The starting design is a nanobody modelled against a largely helical surface of a bacterial protein containing the C-terminal domain of the heat-inducible transcription repressor HrcA. Every structure and binding effect described here is computed rather than measured.

Target: MLSDRKKFLLETIIKEYVKTATPVSSGMLVEKYKLAVSPATVRNEMMELEEEGYIHQPHTSAGRLPTGLAYESFWQDLLTIKKRKELKEAEIKILENLFKREEAAYKQTAKTIAELANGAVFWAFHKNDLYYTGLANLFVQPEFKQVNAVCDMSGIIDRLEEIIDDIFEGLKEGEQAMIGPKNPFGNFLSTVLVKYKDKGRSGLFGIIGPMRMDYGRNLALVEFIKNKFA

Starting nanobody: QVQLVESGGGLVQAGGSLRLSCAASGFTFGTNLTAWFRRAPGKEREFVAYISSSGDRTEYTDSVKGRFTISRDHAKNTVSLQMNSLRPEDTAVYYCAKFQDRSDWSSDYWGQGTRVTVSA

Predicted complex (target, then binder):
Amino acid sequence: MLSDRKKFLLETIIKEYVKTATPVSSGMLVEKYKLAVSPATVRNEMMELEEEGYIHQPHTSAGRLPTGLAYESFWQDLLTIKKRKELKEAEIKILENLFKREEAAYKQTAKTIAELANGAVFWAFHKNDLYYTGLANLFVQPEFKQVNAVCDMSGIIDRLEEIIDDIFEGLKEGEQAMIGPKNPFGNFLSTVLVKYKDKGRSGLFGIIGPMRMDYGRNLALVEFIKNKFA
Amino acid sequence: QVQLVESGGGLVQAGGSLRLSCAASGFTFGTNLTAWFRRAPGKEREFVAYISSSGDRTEYTDSVKGRFTISRDHAKNTVSLQMNSLRPEDTAVYYCAKFQDRSDWSSDYWGQGTRVTVSA
């Protein structure tokens, strides 16, 4: 269990990396967040976090970025405490307007959530009954700016339906996250999803993004979907 | 620092037209979903229209479909709402809203609003 200071520092590192996709240094943290501790203290605490597996230096001279363990820990905290983040008024009003329009609501809702989450969205209702959208939002992320990004995109698209079909029956009901190495769509990605029951049938709704996604907001988005069918 | 400023409101007779504009500083609209909301006297804020980050997808509340058009101008970094065939029930303060596209637990951004009054 992390101390309160190390937990605060880890959350600050996560917040900064989620925002910038840039490895985080102790000097930048002290300066930007006006921390009331010495840079040496922050460096030592970051070394401890790295030894415990929460952050990692991608190469010599680089700052640190969160690991899958860091994001898993953060996700579990979201589940075990009161909702950290509610949807904003604007988000709720847009989504509620779409649900008033019953006929095509699920596709328009999925497209809107993909825009709100800046990610890809899938909605599965049965084996071989799948809608997905928003892959373009995913592929414009900094993680895909490497020379081979187009080949990576094709691989994800080709396997997306297969992966969702494979996992549908085995997932437990409720909100779940598949983070980094545990993510079947790619080990640099995460998926926040919910499996729910509607009139005796199961539905599966998920948001795919980079590991540095906004887990709190995406949890609130999938909970919104679940609550419309519970 | 992100700022949104709505303009173009005013008094207009029923059947008339207005063009609202939302100017942004501190960010580029092309990276965010942008929406218009309105609040009539004594009522909750309601959704009017949104435009996707790319500009190729728009949605409208049913009461304004066919009358209102949302658009964006990337060169001027603005989002506009063209309102035609205005009705007295369109009377409201109109707000432009930006939605965050990354984790920032401190921010959703609204403008101050621009008042539209439609006289019978």

Numbering is sequential along each chain, with no antibody scheme. The nanobody's framework residues Phe37, Phe47 and Trp110, with CDR3's Phe99, cover a target helix bearing Ala90 and Ile94. Framework Glu44 and Arg45 form salt bridges with target Lys93 and Glu89, respectively. CDR1 and CDR2 gather around target Glu115, while CDR3 reaches toward target Lys15. This design is the first reference, meaning the best so far, and each trial modifies the current reference.

Q: What does Ser103Ala do in CDR3?

A: Predicted affinity is essentially unchanged, so the reference stays. Serine rests against target Val18, and alanine touches both Val18 and Lys19. Binder Arg57 also gains a salt bridge with target Glu115, but these additions bring no clear benefit.

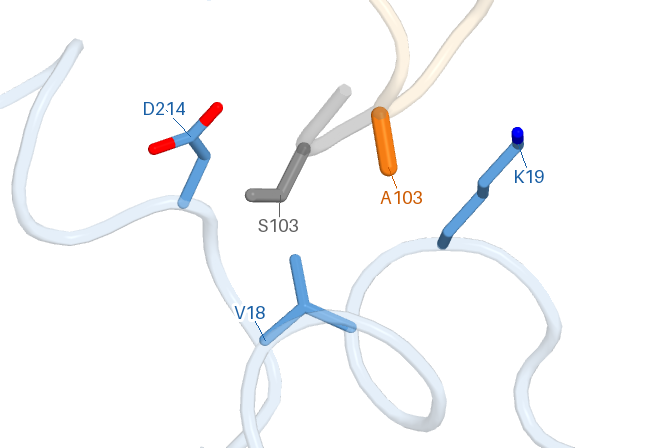
Ser103Ala beside target Val18, Lys19 and Asp214, with the old side chain gray, the new one orange and target residues blue. These views use one predicted model apiece and draw its polar contacts as dashes; the description keeps to bonds found in a majority of the models.

Q: How does Trp105His, in the same loop, fare?

A: Predicted affinity holds level, and tryptophan is retained. Its large ring lies against target Lys15, Phe74 and Lys85, whereas histidine finds no lasting partner. The tolerance of this loss suggests that those contacts contribute little.

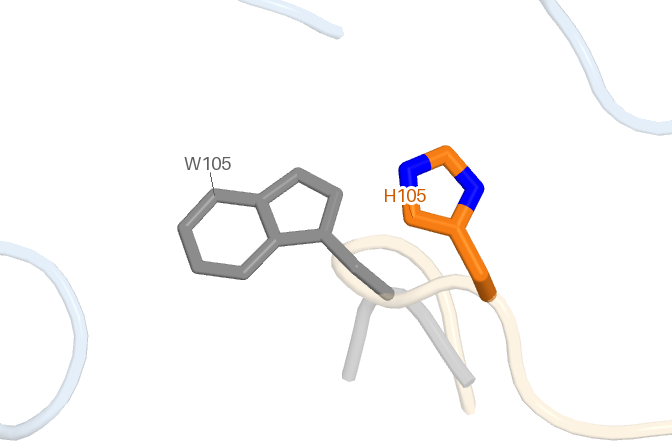
Trp105His, with the old binder superimposed on the new pose and no target residue near enough to draw.

Q: What follows from Asp108Gly in CDR3?

A: Predicted affinity falls, and the substitution is dropped. Aspartate sits against target Lys88, while the glycine variant cannot be placed reliably. Losing a negative charge near lysine, or loosening the loop, may be responsible.

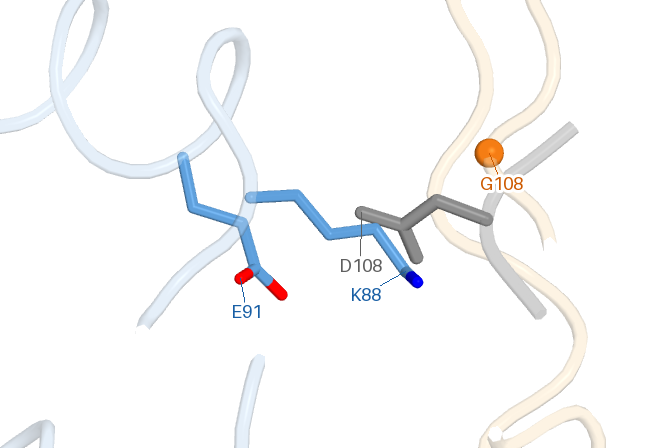
Asp108Gly with target Lys88 and Glu91.

Q: What happens with Ser52His in CDR2?

A: Predicted affinity falls sharply, so serine stays. It only grazes target Glu115, and with histidine the binding arrangement becomes uncertain. There may be too little room for a ring, though no dependable structure shows this.

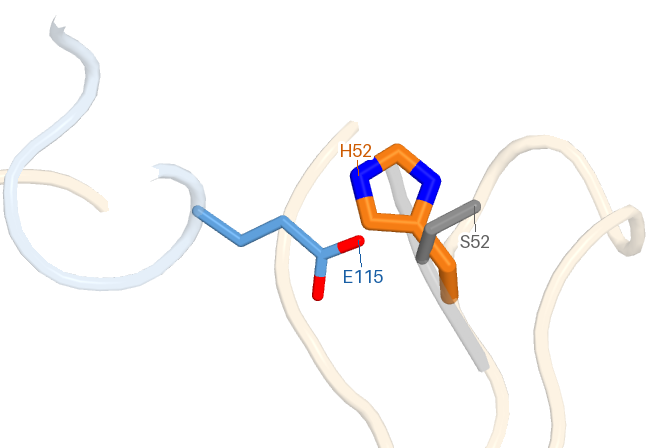
Ser52His beside target Glu115.

Q: How does Ser53Gly/Phe99Leu, spanning CDR2 and CDR3, compare?

A: Predicted affinity rises greatly, and this design becomes the reference. Ser53's backbone hydrogen bond to target Glu115 disappears, leaving glycine without a regular contact. Leucine meets the same target residues as phenylalanine: Ala90, Glu91, Ile94 and Leu116. Elsewhere, binder Arg57 gains a salt bridge to target Glu115, binder Arg102 meets target Asn118, and binder Trp105 trades target Lys85 for Val18.

Leucine may fit the mostly nonpolar patch more comfortably, or glycine may let CDR2 settle differently. Because the substitutions arrive together, neither can take the credit alone.

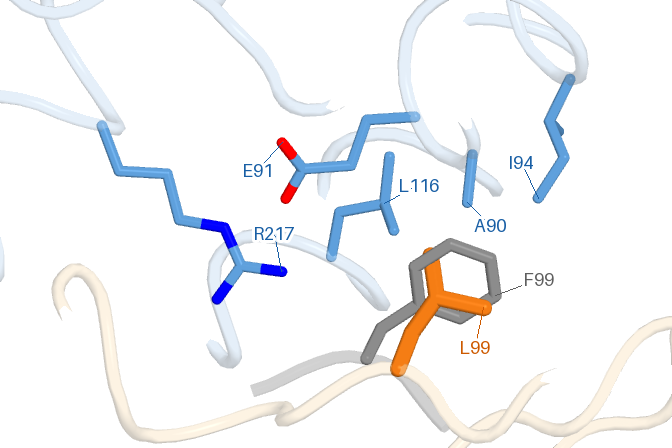
Phe99Leu among target Ala90, Glu91, Ile94, Leu116 and Arg217.

Q: What is the effect of Ser107Asn in CDR3?

A: There is no clear shift in predicted affinity, and the reference stands. Both polar side chains merely brush target Lys88. Contacts from binder Glu59 to target Leu98 and binder Arg102 to target Asn118 disappear without evident cost.

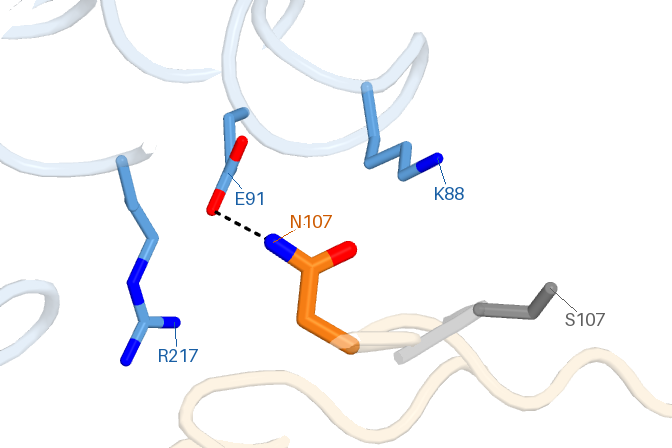
Ser107Asn near target Lys88, Glu91 and Arg217, with the old binder overlaid on the new pose.

Q: What does Ser52Gly do in CDR2?

A: Predicted affinity rises, and Gly52 joins the reference. Like serine, glycine scarcely reaches target Glu115. However, binder Arg57 is no longer close to the like charge of target Lys111, while binder Arg102 and Trp105 leave target Asn118 and Val18, respectively. Removing the side chain may relieve crowding and ease that repulsion, a reading consistent with the histidine result.

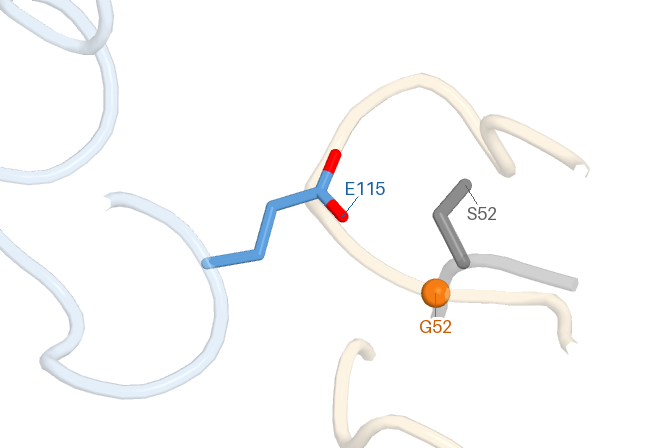
Ser52Gly beside target Glu115.

Q: How does Ser103Glu fare in CDR3?

A: Predicted affinity stays about the same, so serine remains. In this reference it skims target Lys19, Lys85, Lys88 and Asp214. Glutamate forms no persistent contact despite the nearby lysines, although binder Trp110 picks up target Glu89. Opposite charges in the neighbourhood do not guarantee a salt bridge.

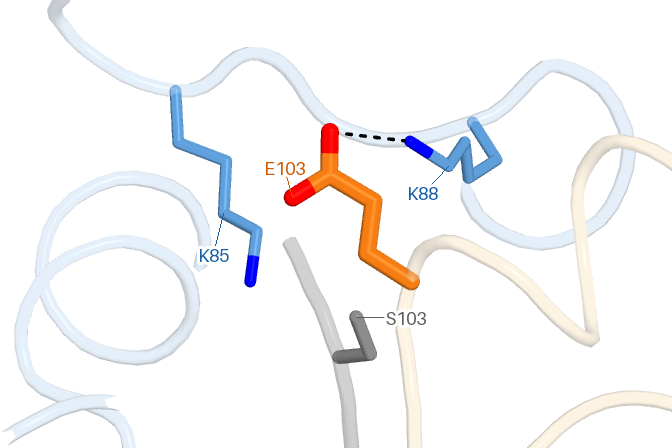
Ser103Glu with target Lys85 and Lys88, the old binder superimposed on the new pose.

Q: What comes of Tyr50Leu in CDR2?

A: The trial leaves predicted affinity level, and tyrosine is kept. It lies against target Ile94 and Thr112 and hydrogen bonds to Thr112 and Glu115. Leucine, shorter and without a hydroxyl, makes only glancing contact with target Ile94, Leu98 and Thr112. The contacts do not explain why this costs so little.

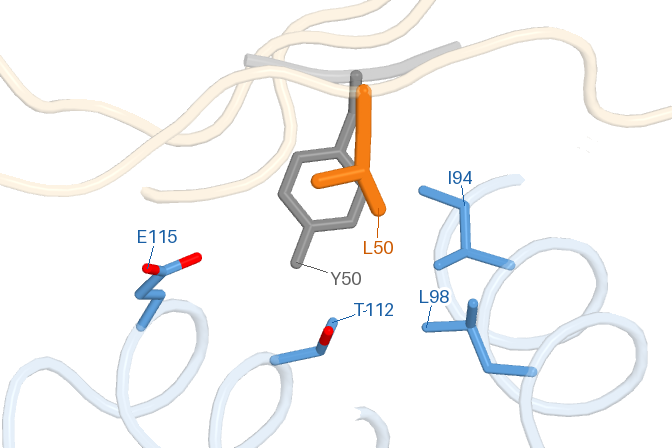
Tyr50Leu among target Ile94, Leu98, Thr112 and Glu115.

Q: What happens with Gly55Asn/Arg57His, both in CDR2?

A: Predicted affinity hardly moves, and neither substitution is carried forward. Position 55 has no stable target contact either way. Arg57 hydrogen bonds to target Gln108 and Thr112, leans on Lys111 and Glu115, and pairs with Glu115's charge; histidine keeps only the Lys111 contact.

Binder Arg45 also loses its salt bridge to target Glu89. Gains elsewhere may compensate: binder Phe47 and Tyr50 reach target Leu98, and binder Gly53 makes a backbone hydrogen bond to target Glu115.

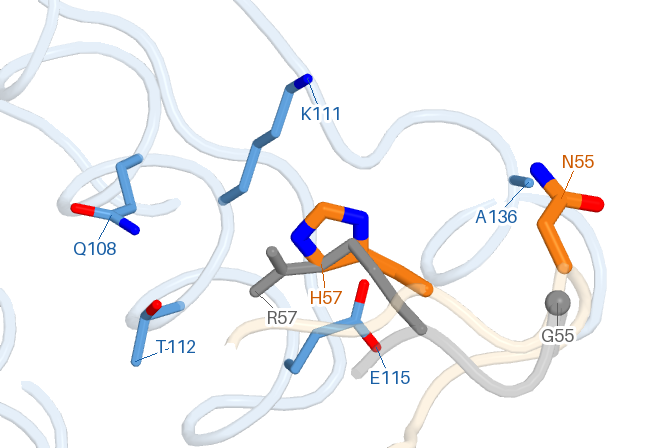
Gly55Asn/Arg57His with target Gln108, Lys111, Thr112, Glu115 and Ala136.

Q: How does Asp104Gln in CDR3 compare?

A: Predicted affinity is much as before, so aspartate stays. It touches target Lys85 but also lies near the negative target Asp214, while glutamine engages neither consistently. A useful contact and a repulsion may be lost together and cancel out.

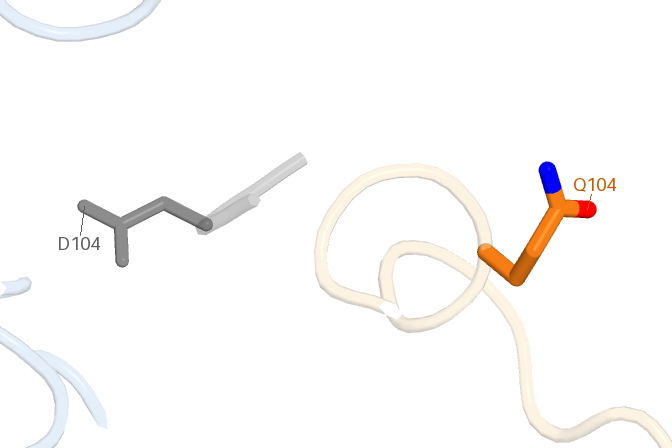
Asp104Gln, with the old binder overlaid on the new pose and no target residue close enough to show.

Q: What does Trp105Asp do in that loop?

A: No real change in predicted affinity results, and the reference is retained. Tryptophan here rests on target Lys15, whereas aspartate makes a backbone hydrogen bond to target Lys88. Binder Ser106 loses its own backbone bond to that lysine, and binder Ser103 gains one to target Asp214. As with histidine, the large ring appears dispensable.

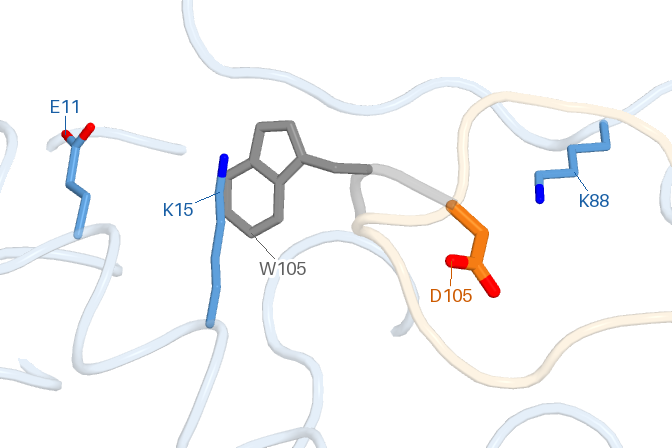
Trp105Asp with target Glu11, Lys15 and Lys88.

Q: What follows from Ser106Thr, one residue along?

A: Predicted affinity remains steady, and serine is kept. Its backbone hydrogen bond to target Lys88 gives way to a faint contact from the branched threonine, suggesting that this bond matters little.

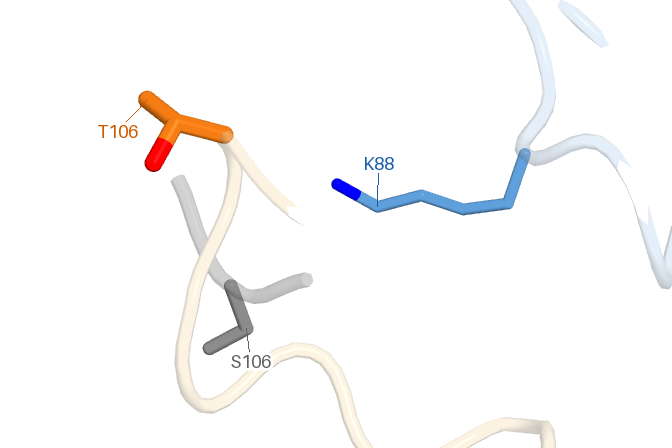
Ser106Thr beside target Lys88, with the old binder superimposed on the new pose.

Q: How does Gly52Tyr fare in CDR2?

A: Predicted affinity falls steeply, so glycine stays. Tyrosine presses against target Glu115, which glycine hardly reaches, but binder Arg57 loses its hydrogen bond to target Gln108 and its contact with Lys111. Binder Leu33 leaves target Leu116, and binder Asp108 approaches the like charge of target Glu91. Bulk at position 52 probably displaces its neighbours, which fits glycine outperforming serine and both rings faring badly.

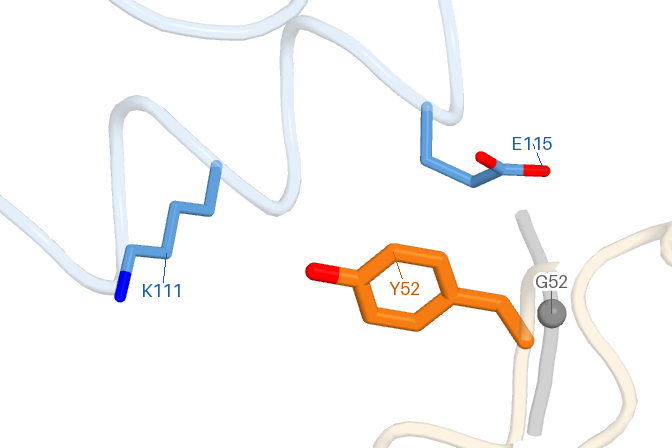
Gly52Tyr with target Lys111 and Glu115.

Q: What is the effect of Leu33Asn in CDR1?

A: Predicted affinity rises, making this design the reference. Leucine lies against target Glu115 and Leu116. Asparagine gives up Leu116, stays against Glu115 and adds a hydrogen bond to its backbone. Binder Tyr50 also settles against target Glu115, losing its contact with Ile94 and its hydrogen bond to Thr112. The amide plausibly helps by satisfying a backbone group that leucine's side chain cannot bond with.

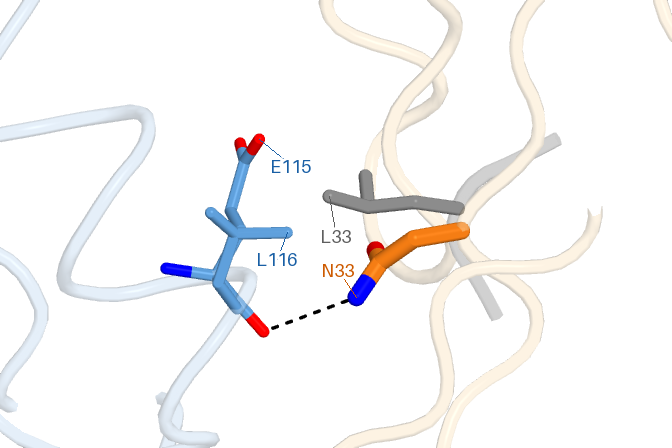
Leu33Asn beside target Glu115 and Leu116.

The best design overall carries Leu33Asn/Ser52Gly/Ser53Gly/Phe99Leu. Its predicted affinity is far above the starting design's, and its interface is modelled with confidence.

Final nanobody: QVQLVESGGGLVQAGGSLRLSCAASGFTFGTNNTAWFRRAPGKEREFVAYIGGSGDRTEYTDSVKGRFTISRDHAKNTVSLQMNSLRPEDTAVYYCAKLQDRSDWSSDYWGQGTRVTVSA

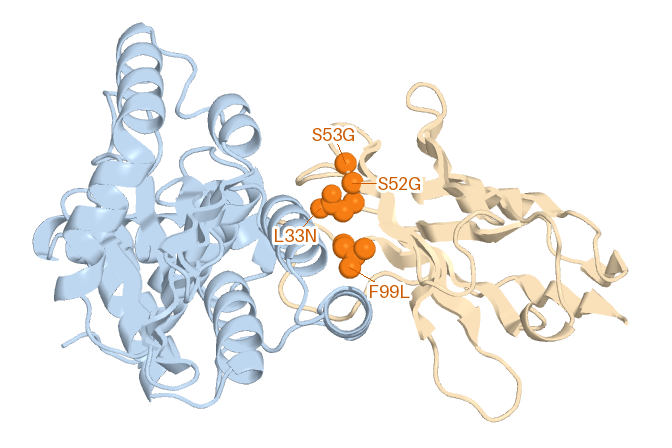
The whole final complex, with the target pale blue, the binder pale orange and side chains that differ from the start as orange spheres.

The predictions favor a binder that covers the target's Ala90, Ile94 and Leu116 patch with nonpolar side chains, here Phe37, Phe47, Leu99 and Trp110. Around them, binder Glu44, Arg45 and Asp62 pair with target Lys93, Glu89 and Lys100, respectively. These framework positions are untested by substitution, and Leu99 is supported only together with Gly53.

Near target Glu115, the predictions favor a hydrogen-bonding asparagine at binder position 33 and glycine at 52. Binder Tyr50 and Arg57 supply polar contacts there too, although designs replacing them fare about as well. CDR3 positions 103 to 107 tolerate every substitution tried without gaining from any. The changes to avoid, for predicted affinity, are a bulky ring at binder position 52 and glycine in place of binder Asp108.